The target is the toxin RelE from Actinomycetes, possibly a single domain of it. The site combines a helical face, where leucines lie among charged side chains, with a neighboring strand.

Target sequence: MSEYRTVFRPEAQTELRKVPRDMALRILAKLTELESDPLGLNTTALVSQPDRRRLRVGDYRVIYAIDNGELVVWAVHVGHRSTVYDA

Starting design, a 92-residue helical minibinder: SRRERRIRELRRRIRRAARDALRAARKLFGRIGRPDLLRSVEHAVRSSSSGLLLAFLADDIEHHLGKDGDAQVLVDAIQRLAAAHQQLHRAL

Co-folded model of the target and the binder:
């Protein structure tokens, strides 16, 4: 089984730096789990954008996409559940 | 082969850097009483193969705890781990 790598879009990088530090570490740890199983626990497909998925970490969400050709998990957005749901 | 020897050496560097990072994380987060953060950092150090993710981890620790000497030891170890993963990815 090929192992995925996490890559951050510039928007996600900026958003992650605004997250409280203990949540940022938790988010990074949970993203590591996606490197072995990008369809793993606490993830769901977005209804309106089925090629994108949402990872839940406490009150925060990471919007990501899976590139199976390059074996990459693209972190696209990071935010509090109240802001990510409206997008 | 020479490529196989290079890969074995990079894997040894990863193991050493990960060991150093785990030791430093236990010292830091044990001292400041944050076993929850320790669990998060240990998981990423043991499990991630992404030099970019590990570099972000190091940057985040440095940003929030960067004046702490134990945190600097941890950051340095994670940066070495990140670099070794990046080099391994290029060699594979």
């Amino acid at each position: 089984m090929s192992e995925y790598r996490t890559v951050f879009r510039p928007e996600a990088q900026t958003e992650l730096r605004k997250v409280p530090r203990d949540m940022a570490l938790r988010i990074l740890a949970k993203l590591t789990e996606l490197e072995s199983d990008p369809l793993g626990l606490n993830t769901t497909a977005l209804v309106s954008q089925p090629d994108r998925r949402r990872l839940r970490v406490g009150d925060y969400r990471v919007i990501y996409a899976i590139d199976n050709g390059e074996l990459v998990v693209w972190a696209v957005h990071v935010g509090h559940r109240s802001t990510v749901y409206d997008a | 082969s020479r490529r196989e020897r290079r890969i074995r050496e990079l894997r040894r560097r990863i193991r050493r850097a990960a060991r150093d990072a785990l030791r430093a994380a236990r010292k830091l987060f044990g001292r400041i009483g944050r076993p929850d953060l320790l669990r998060s950092v240990e998981h990423a150090v043991r499990s991630s193969s992404s030099g970019l993710l590990l570099a972000f981890l190091a940057d985040d620790i440095e940003h929030h705890l960067g004046k702490d000497g134990d945190a600097q030891v941890l950051v340095d170890a994670i940066q070495r781990l990140a670099a070794a993963h990046q080099q391994l990815h290029r060699a594979l």

All structures and binding outcomes here are predictions, untested by experiment. Each variant is built on the incumbent, the best design so far, and compared with it. Residues belong to the binder unless marked as the target's.

## Variant 1

Q: What comes of changing Ser48 to His, His64 to Tyr and His89 to Tyr?

A: Predicted binding is far weaker. In the incumbent, loop residue Ser48 touches target Thr32 and hydrogen-bonds to target Glu35, while His64 and His89 meet target Arg21 and Arg5, respectively. The variant cannot be placed reliably, and no one substitution can be blamed.

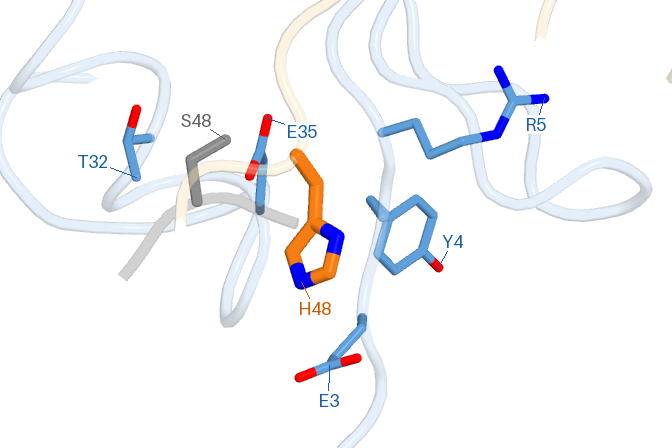
Ser48 to His near target Thr32 and Glu35, with the old side chain gray, the new one orange and target residues blue. The close-ups each come from a single predicted structure, whose polar contacts are dashed; only those that persist from model to model count as bonds in the text.

## Variant 2

Q: How does Ser50 to Asp fare?

A: It is far inferior by the score. This loop serine rests against target Arg5 and Thr6 and hydrogen-bonds to the latter's backbone. No dependable complex emerges with Asp, perhaps because a carboxylate cannot donate a hydrogen bond as a hydroxyl can.

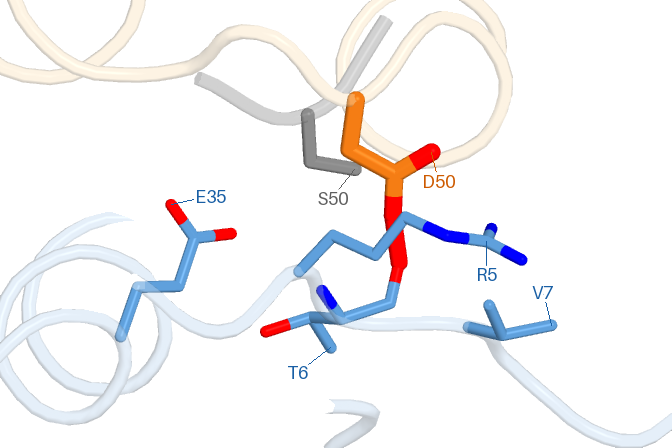
Ser50 to Asp beside target Arg5, Thr6 and Val7.

## Variant 3

Q: What about Ser50 to Glu with Leu65 to Tyr?

A: Predicted binding is much weaker, and the binding mode is uncertain. Leu65, in helix 3, has no consistent target contact to lose. Since Asp at position 50 is costly alone, a second acid there is the likelier cause, though it is not isolated.

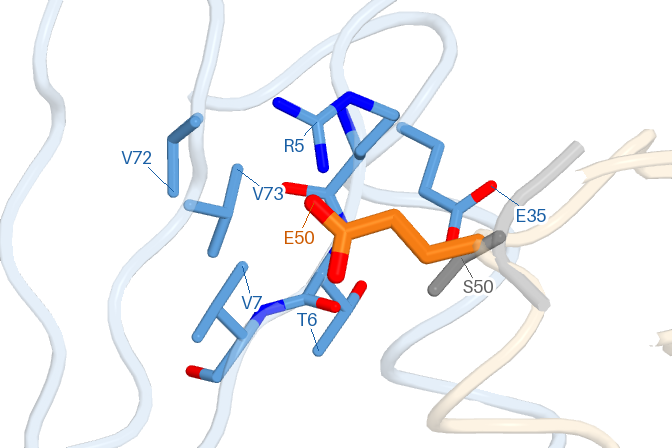
Ser50 to Glu, overlaid on the incumbent's pose, near target Arg5, Thr6 and Glu35.

## Variant 4

Q: What does His64 to Asp do?

A: The variant is far inferior by the score. His64, in helix 3, lies against target Arg21. An acid might be expected to pair with arginine, yet no reliable pose results. The fit of the histidine ring may matter more than charge.

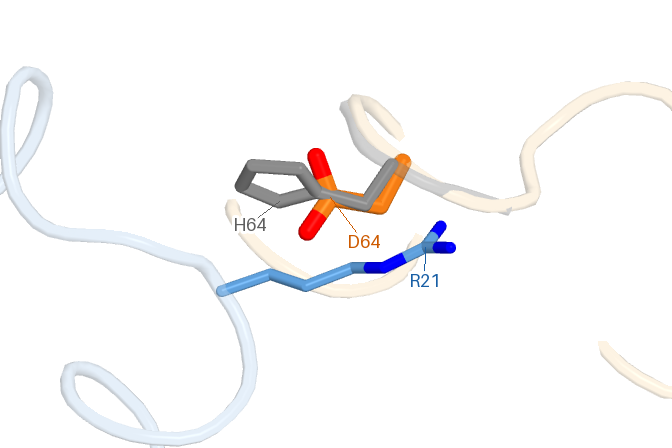
His64 to Asp, overlaid on the incumbent's pose, with target Arg21.

## Variant 5

Q: How does Ser49 to Glu compare?

A: Predicted binding is weaker. Ser49, in the loop, hydrogen-bonds through its backbone to target Glu35. The new side chain has no trustworthy placement, but repulsion between the two glutamates is a plausible cost.

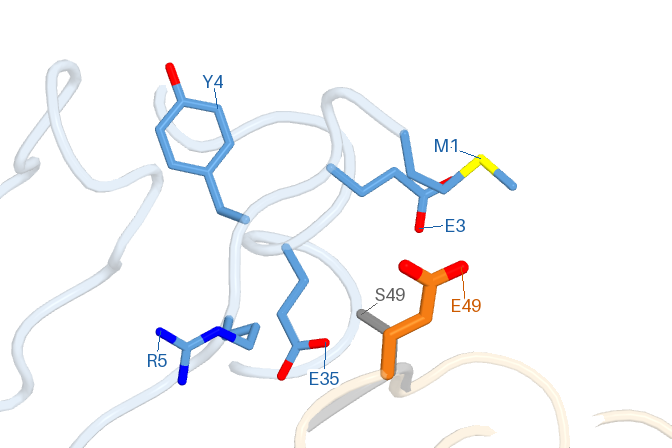
Ser49 to Glu near target Glu3, Arg5 and Glu35.

## Variant 6

Q: What follows from Leu37 to Phe, Leu53 to Phe and His64 to Phe?

A: The combination is inferior by the score, so the starting design remains the incumbent. Leu37 contacts target Asp22 and Leu25, Leu53 nestles among target Thr6, Leu28 and Leu31, and His64 meets target Arg21. The phenyl rings may fit poorly, but the modelled complex is too uncertain to say where.

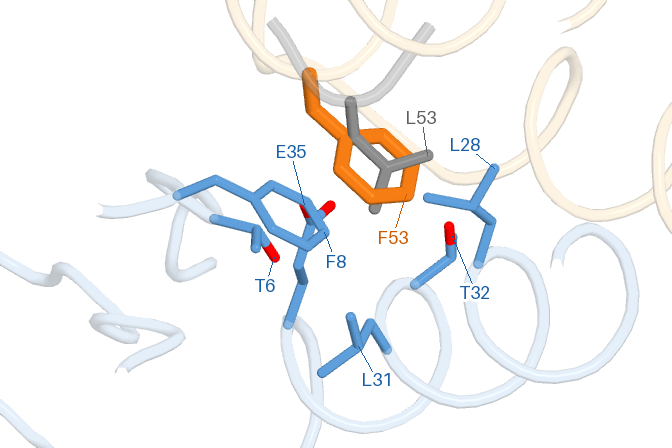
Leu53 to Phe among target Thr6, Leu28 and Leu31.

## Variant 7

Q: What happens with Leu37 to Glu, Ser49 to Thr and Phe56 to Met?

A: Predicted binding is far stronger, and all three substitutions carry forward. In helix 2, Glu37 keeps the contacts with target Asp22 and Leu25 and adds a salt bridge to target Arg21. Thr49 retains the backbone hydrogen bond to target Glu35 and adds another to that residue.

In helix 3, Met56 still touches target Phe8 and Gln13 but trades target Arg17 for target Leu16 and Leu28, suggesting that a flexible chain reaches this hydrophobic patch more easily. Elsewhere, Val41 gains contact with target Leu25 and Leu65 with target Arg21, although Arg34 also approaches that like-charged arginine. The credit cannot be divided among the substitutions.

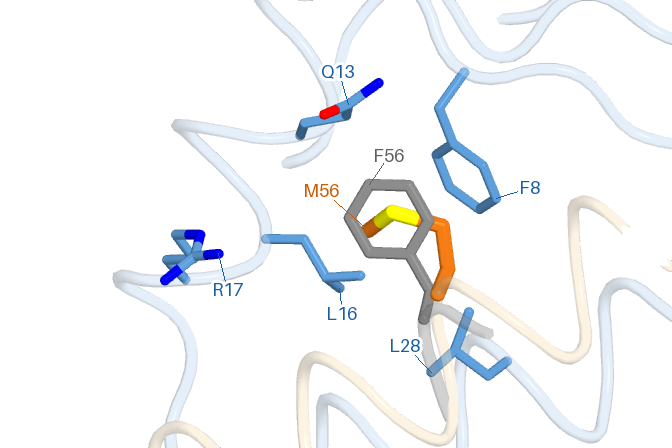
Phe56 to Met among target Phe8, Gln13, Leu16, Arg17 and Leu28.

## Variant 8

Q: What is the effect of Leu52 to Ala?

A: This variant is superior by the score and becomes the incumbent. Leu52, in helix 3, leans on target Val7, whereas Ala only grazes target Thr6, Val7 and Phe8. Thr49 picks up contact with target Glu3. Less bulk may let the binder settle against the strand, though the contacts alone do not explain the gain.

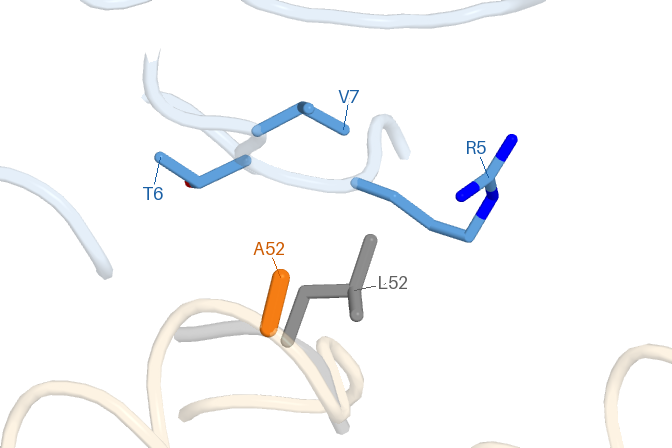
Leu52 to Ala beside target Arg5, Thr6 and Val7.

## Variant 9

Q: How do Ile32 to Gln and Thr49 to Tyr fare together?

A: Predicted binding is much weaker. Gln32, in helix 1, loses a glancing contact with target Arg21. Tyr49 leaves target Glu3 and Glu35 for target Leu28 and Thr32, hydrogen-bonding to the backbone of target Ala29. Ser50 now bonds to target Glu35, while helix 2 loses contacts with target Asp22, Leu25 and Ala29. The large ring may be displacing the binder.

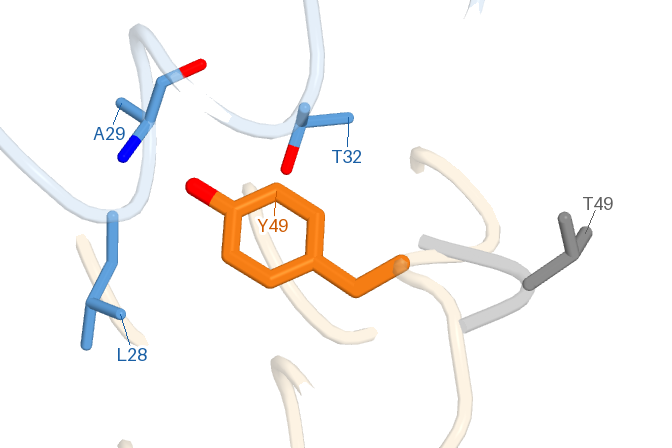
Thr49 to Tyr near target Leu28, Ala29 and Thr32, with the old binder overlaid on the new pose.

## Variant 10

Q: What about Ala52 to Thr with His89 to Ala?

A: Predicted binding is about the same, and the incumbent stays. Thr52 replaces a light touch with a hydrogen bond to the backbone of target Thr6. In helix 4, Ala89 gives up histidine's packing and hydrogen bond with target Arg5. The effects may cancel, or both may be small.

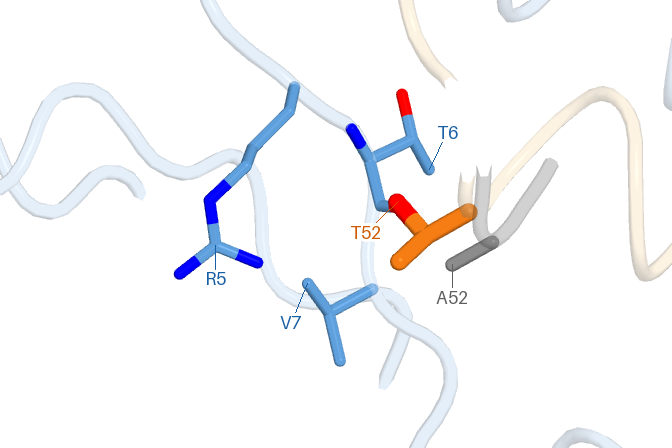
Ala52 to Thr beside target Arg5, Thr6 and Val7.

## Variant 11

Q: What does Val41 to Lys do?

A: By the score, it is far inferior. Val41, in helix 2, sits against target Leu25, and the lysine variant finds no convincing pose. A long, charged side chain probably suits this hydrophobic contact poorly.

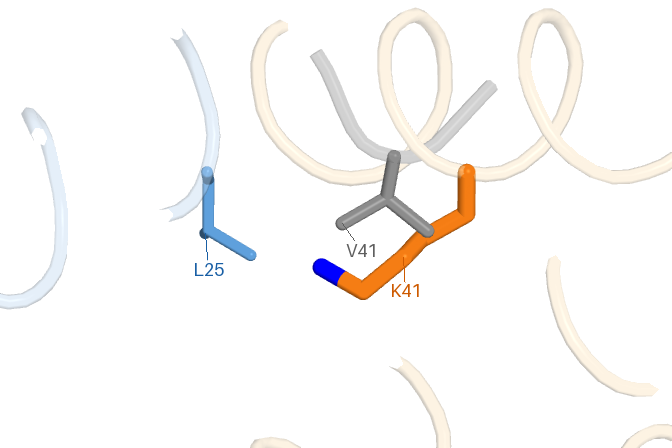
Val41 to Lys with target Leu25.

## Variant 12

Q: What results from Leu53 to Lys and Asp59 to Leu?

A: Predicted binding is far weaker, with no dependable placement. In the incumbent's helix 3, Leu53 contacts target Thr6, Leu31 and Thr32, and Asp59 forms a salt bridge with target Arg17. Burying a charge, removing a charge pair or both could be responsible.

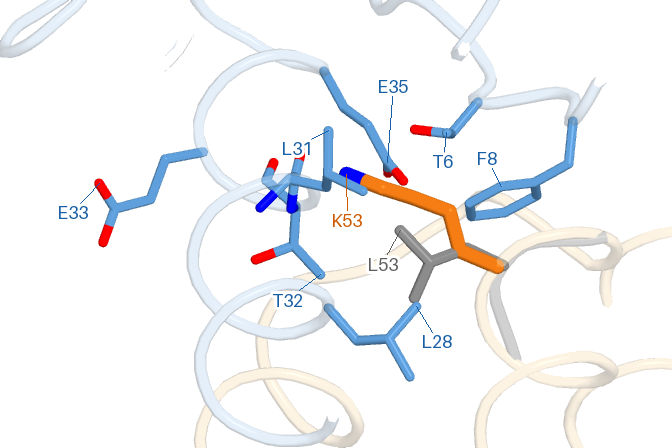
Leu53 to Lys, overlaid on the incumbent's pose, among target Thr6, Leu31 and Thr32.

## Variant 13

Q: How does Ala44 to Gln compare?

A: It proves far inferior by the score. Ala44, in helix 2, just brushes target Ala29 and Thr32, whereas Gln presses against target Leu28 and Ala29. His63 gains contact with target Arg17, but Thr49 loses its hydrogen bond to target Glu35 and His89 its bond to target Arg5. The extra bulk may wedge these partners apart.

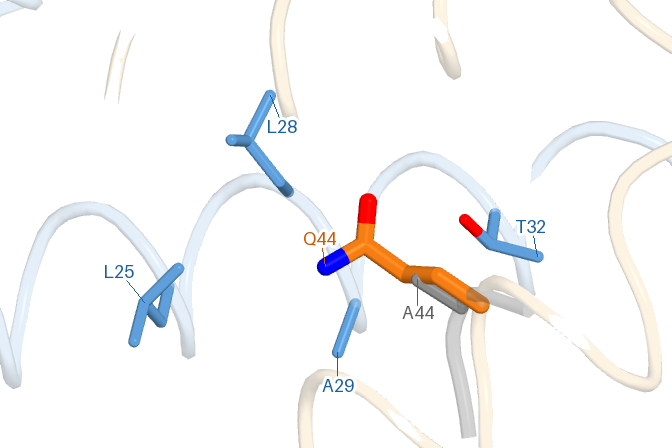
Ala44 to Gln near target Leu28, Ala29 and Thr32.

## Variant 14

Q: What comes of His43 to Ala, Leu53 to Asn and His89 to Arg?

A: The result is much weaker predicted binding. Ala43, in helix 2, loses contact with target Ala29 and a hydrogen bond to target Glu33. Asn53 exchanges leucine's packing for hydrogen bonds to target Thr32 and the backbone of target Leu28. Arg89 leaves target Arg5 for the backbone of target Tyr4. Taken together, the new polar bonds apparently cannot replace what is lost.

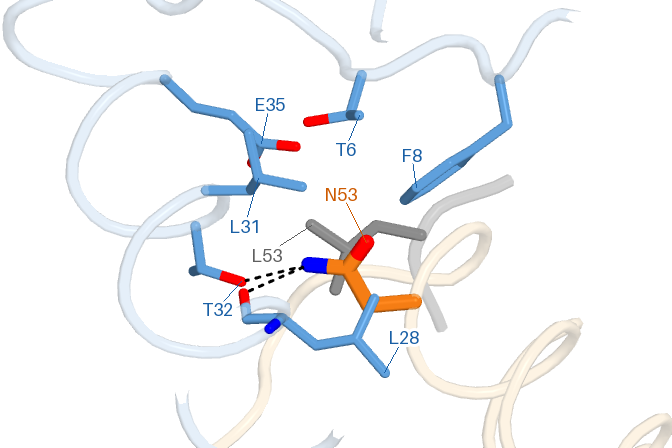
Leu53 to Asn among target Thr6, Leu28, Leu31 and Thr32.

## Variant 15

Q: What happens with Val41 to Glu, Leu57 to Ala and Asp60 to Glu?

A: This set is far inferior by the score, and its pose is uncertain. Val41 and Leu57 cover target Leu25 and Leu28, respectively, while Asp60 skims target Leu16, Arg21, Ala24 and Leu25. Charging one hydrophobic contact and trimming another could each hurt, but the three effects are not separated.

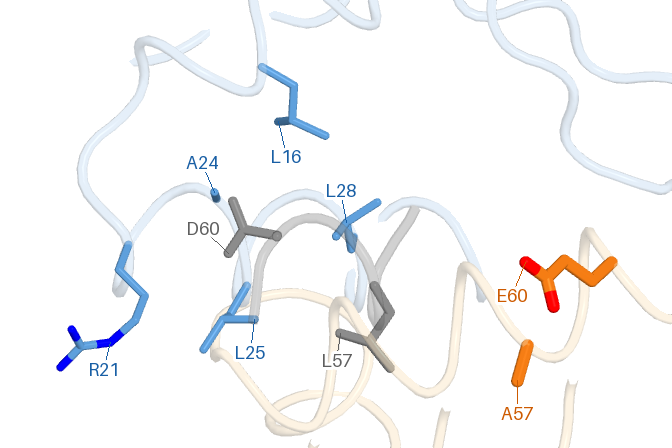
Asp60 to Glu and Leu57 to Ala, overlaid on the incumbent's pose, near target Leu16, Ala24, Leu25 and Leu28.

## Variant 16

Q: What is the effect of Leu65 to Gly?

A: The variant is roughly level by the score and is not kept. Glycine loses leucine's contact with target Arg21, which suggests that this contact contributes little.

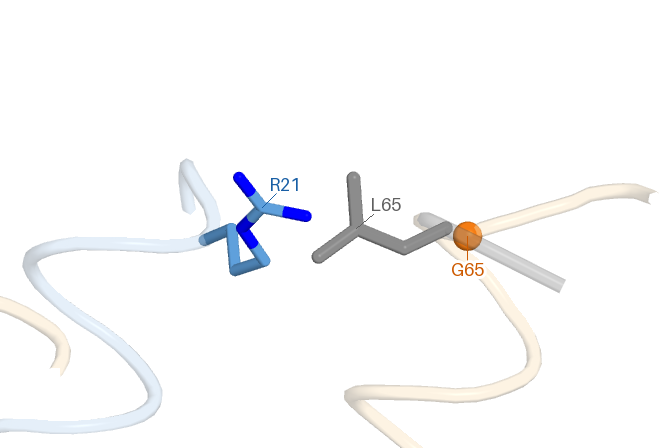
Leu65 to Gly with target Arg21.

## Variant 17

Q: How do Ser40 to Asp and Asp60 to Ile fare together?

A: Predicted binding is stronger, and both are kept. In helix 2, Asp40 retains serine's contact with target Leu25, reaches target Ala29 and forms a salt bridge with target Arg26. In helix 3, Ile60 rests against target Leu16, Arg17 and Ala24, where Asp makes only faint contacts.

His63 gains a hydrogen bond to the backbone of target Arg17, though Asp36 comes near the like-charged target Asp22. Both substitutions appear to match their surroundings, an acid beside an arginine and a hydrocarbon on a largely nonpolar patch, but neither is tested alone.

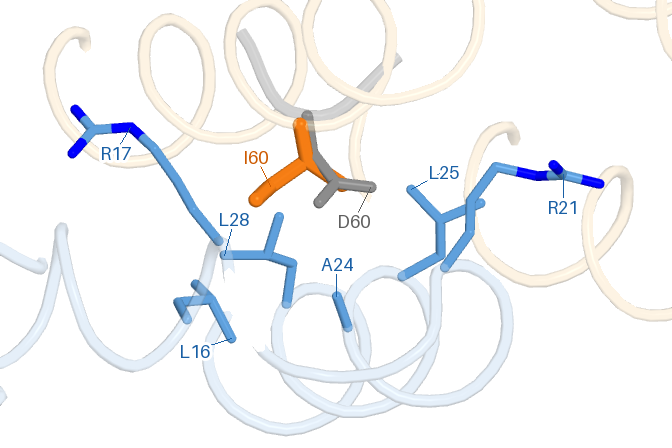
Asp60 to Ile among target Leu16, Arg17 and Ala24.

## What the target wants

Variant 17 is the best design overall, far superior to the start by the score. It carries Leu37 to Glu, Ser40 to Asp, Ser49 to Thr, Leu52 to Ala, Phe56 to Met and Asp60 to Ile.

Final sequence: SRRERRIRELRRRIRRAARDALRAARKLFGRIGRPDELRDVEHAVRSSTSGALLAMLADIIEHHLGKDGDAQVLVDAIQRLAAAHQQLHRAL

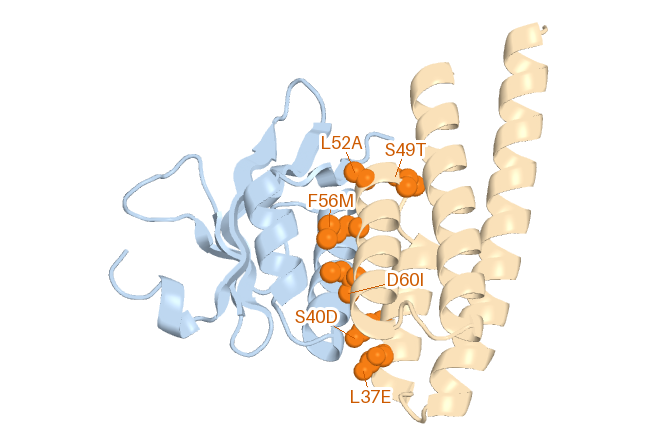
The final complex, with the target pale blue, the binder pale orange and side chains that differ from the start as orange spheres.

The predictions favor a center of medium-sized hydrophobic side chains: Val41 on target Leu25, Leu53 on target Leu31, and Met56, Leu57 and Ile60 across target Phe8, Leu16, Ala24 and Leu28. Around it, the favored design pairs Glu37, Asp40 and Asp59 with target Arg21, Arg26 and Arg17, respectively. Most of these preferences rest on combined substitutions.

Near the target strand and target Glu35, the predictions favor small hydroxyl-bearing residues at positions 48 to 50, with little bulk at nearby positions 44 and 52. They also favor keeping His64 against target Arg21, while Leu65 appears dispensable. They disfavor charge at position 41, acids at 49, 50 and 64, and, judging from combined changes, aromatic rings at 48 and 49 or polar and aromatic replacements for Leu53.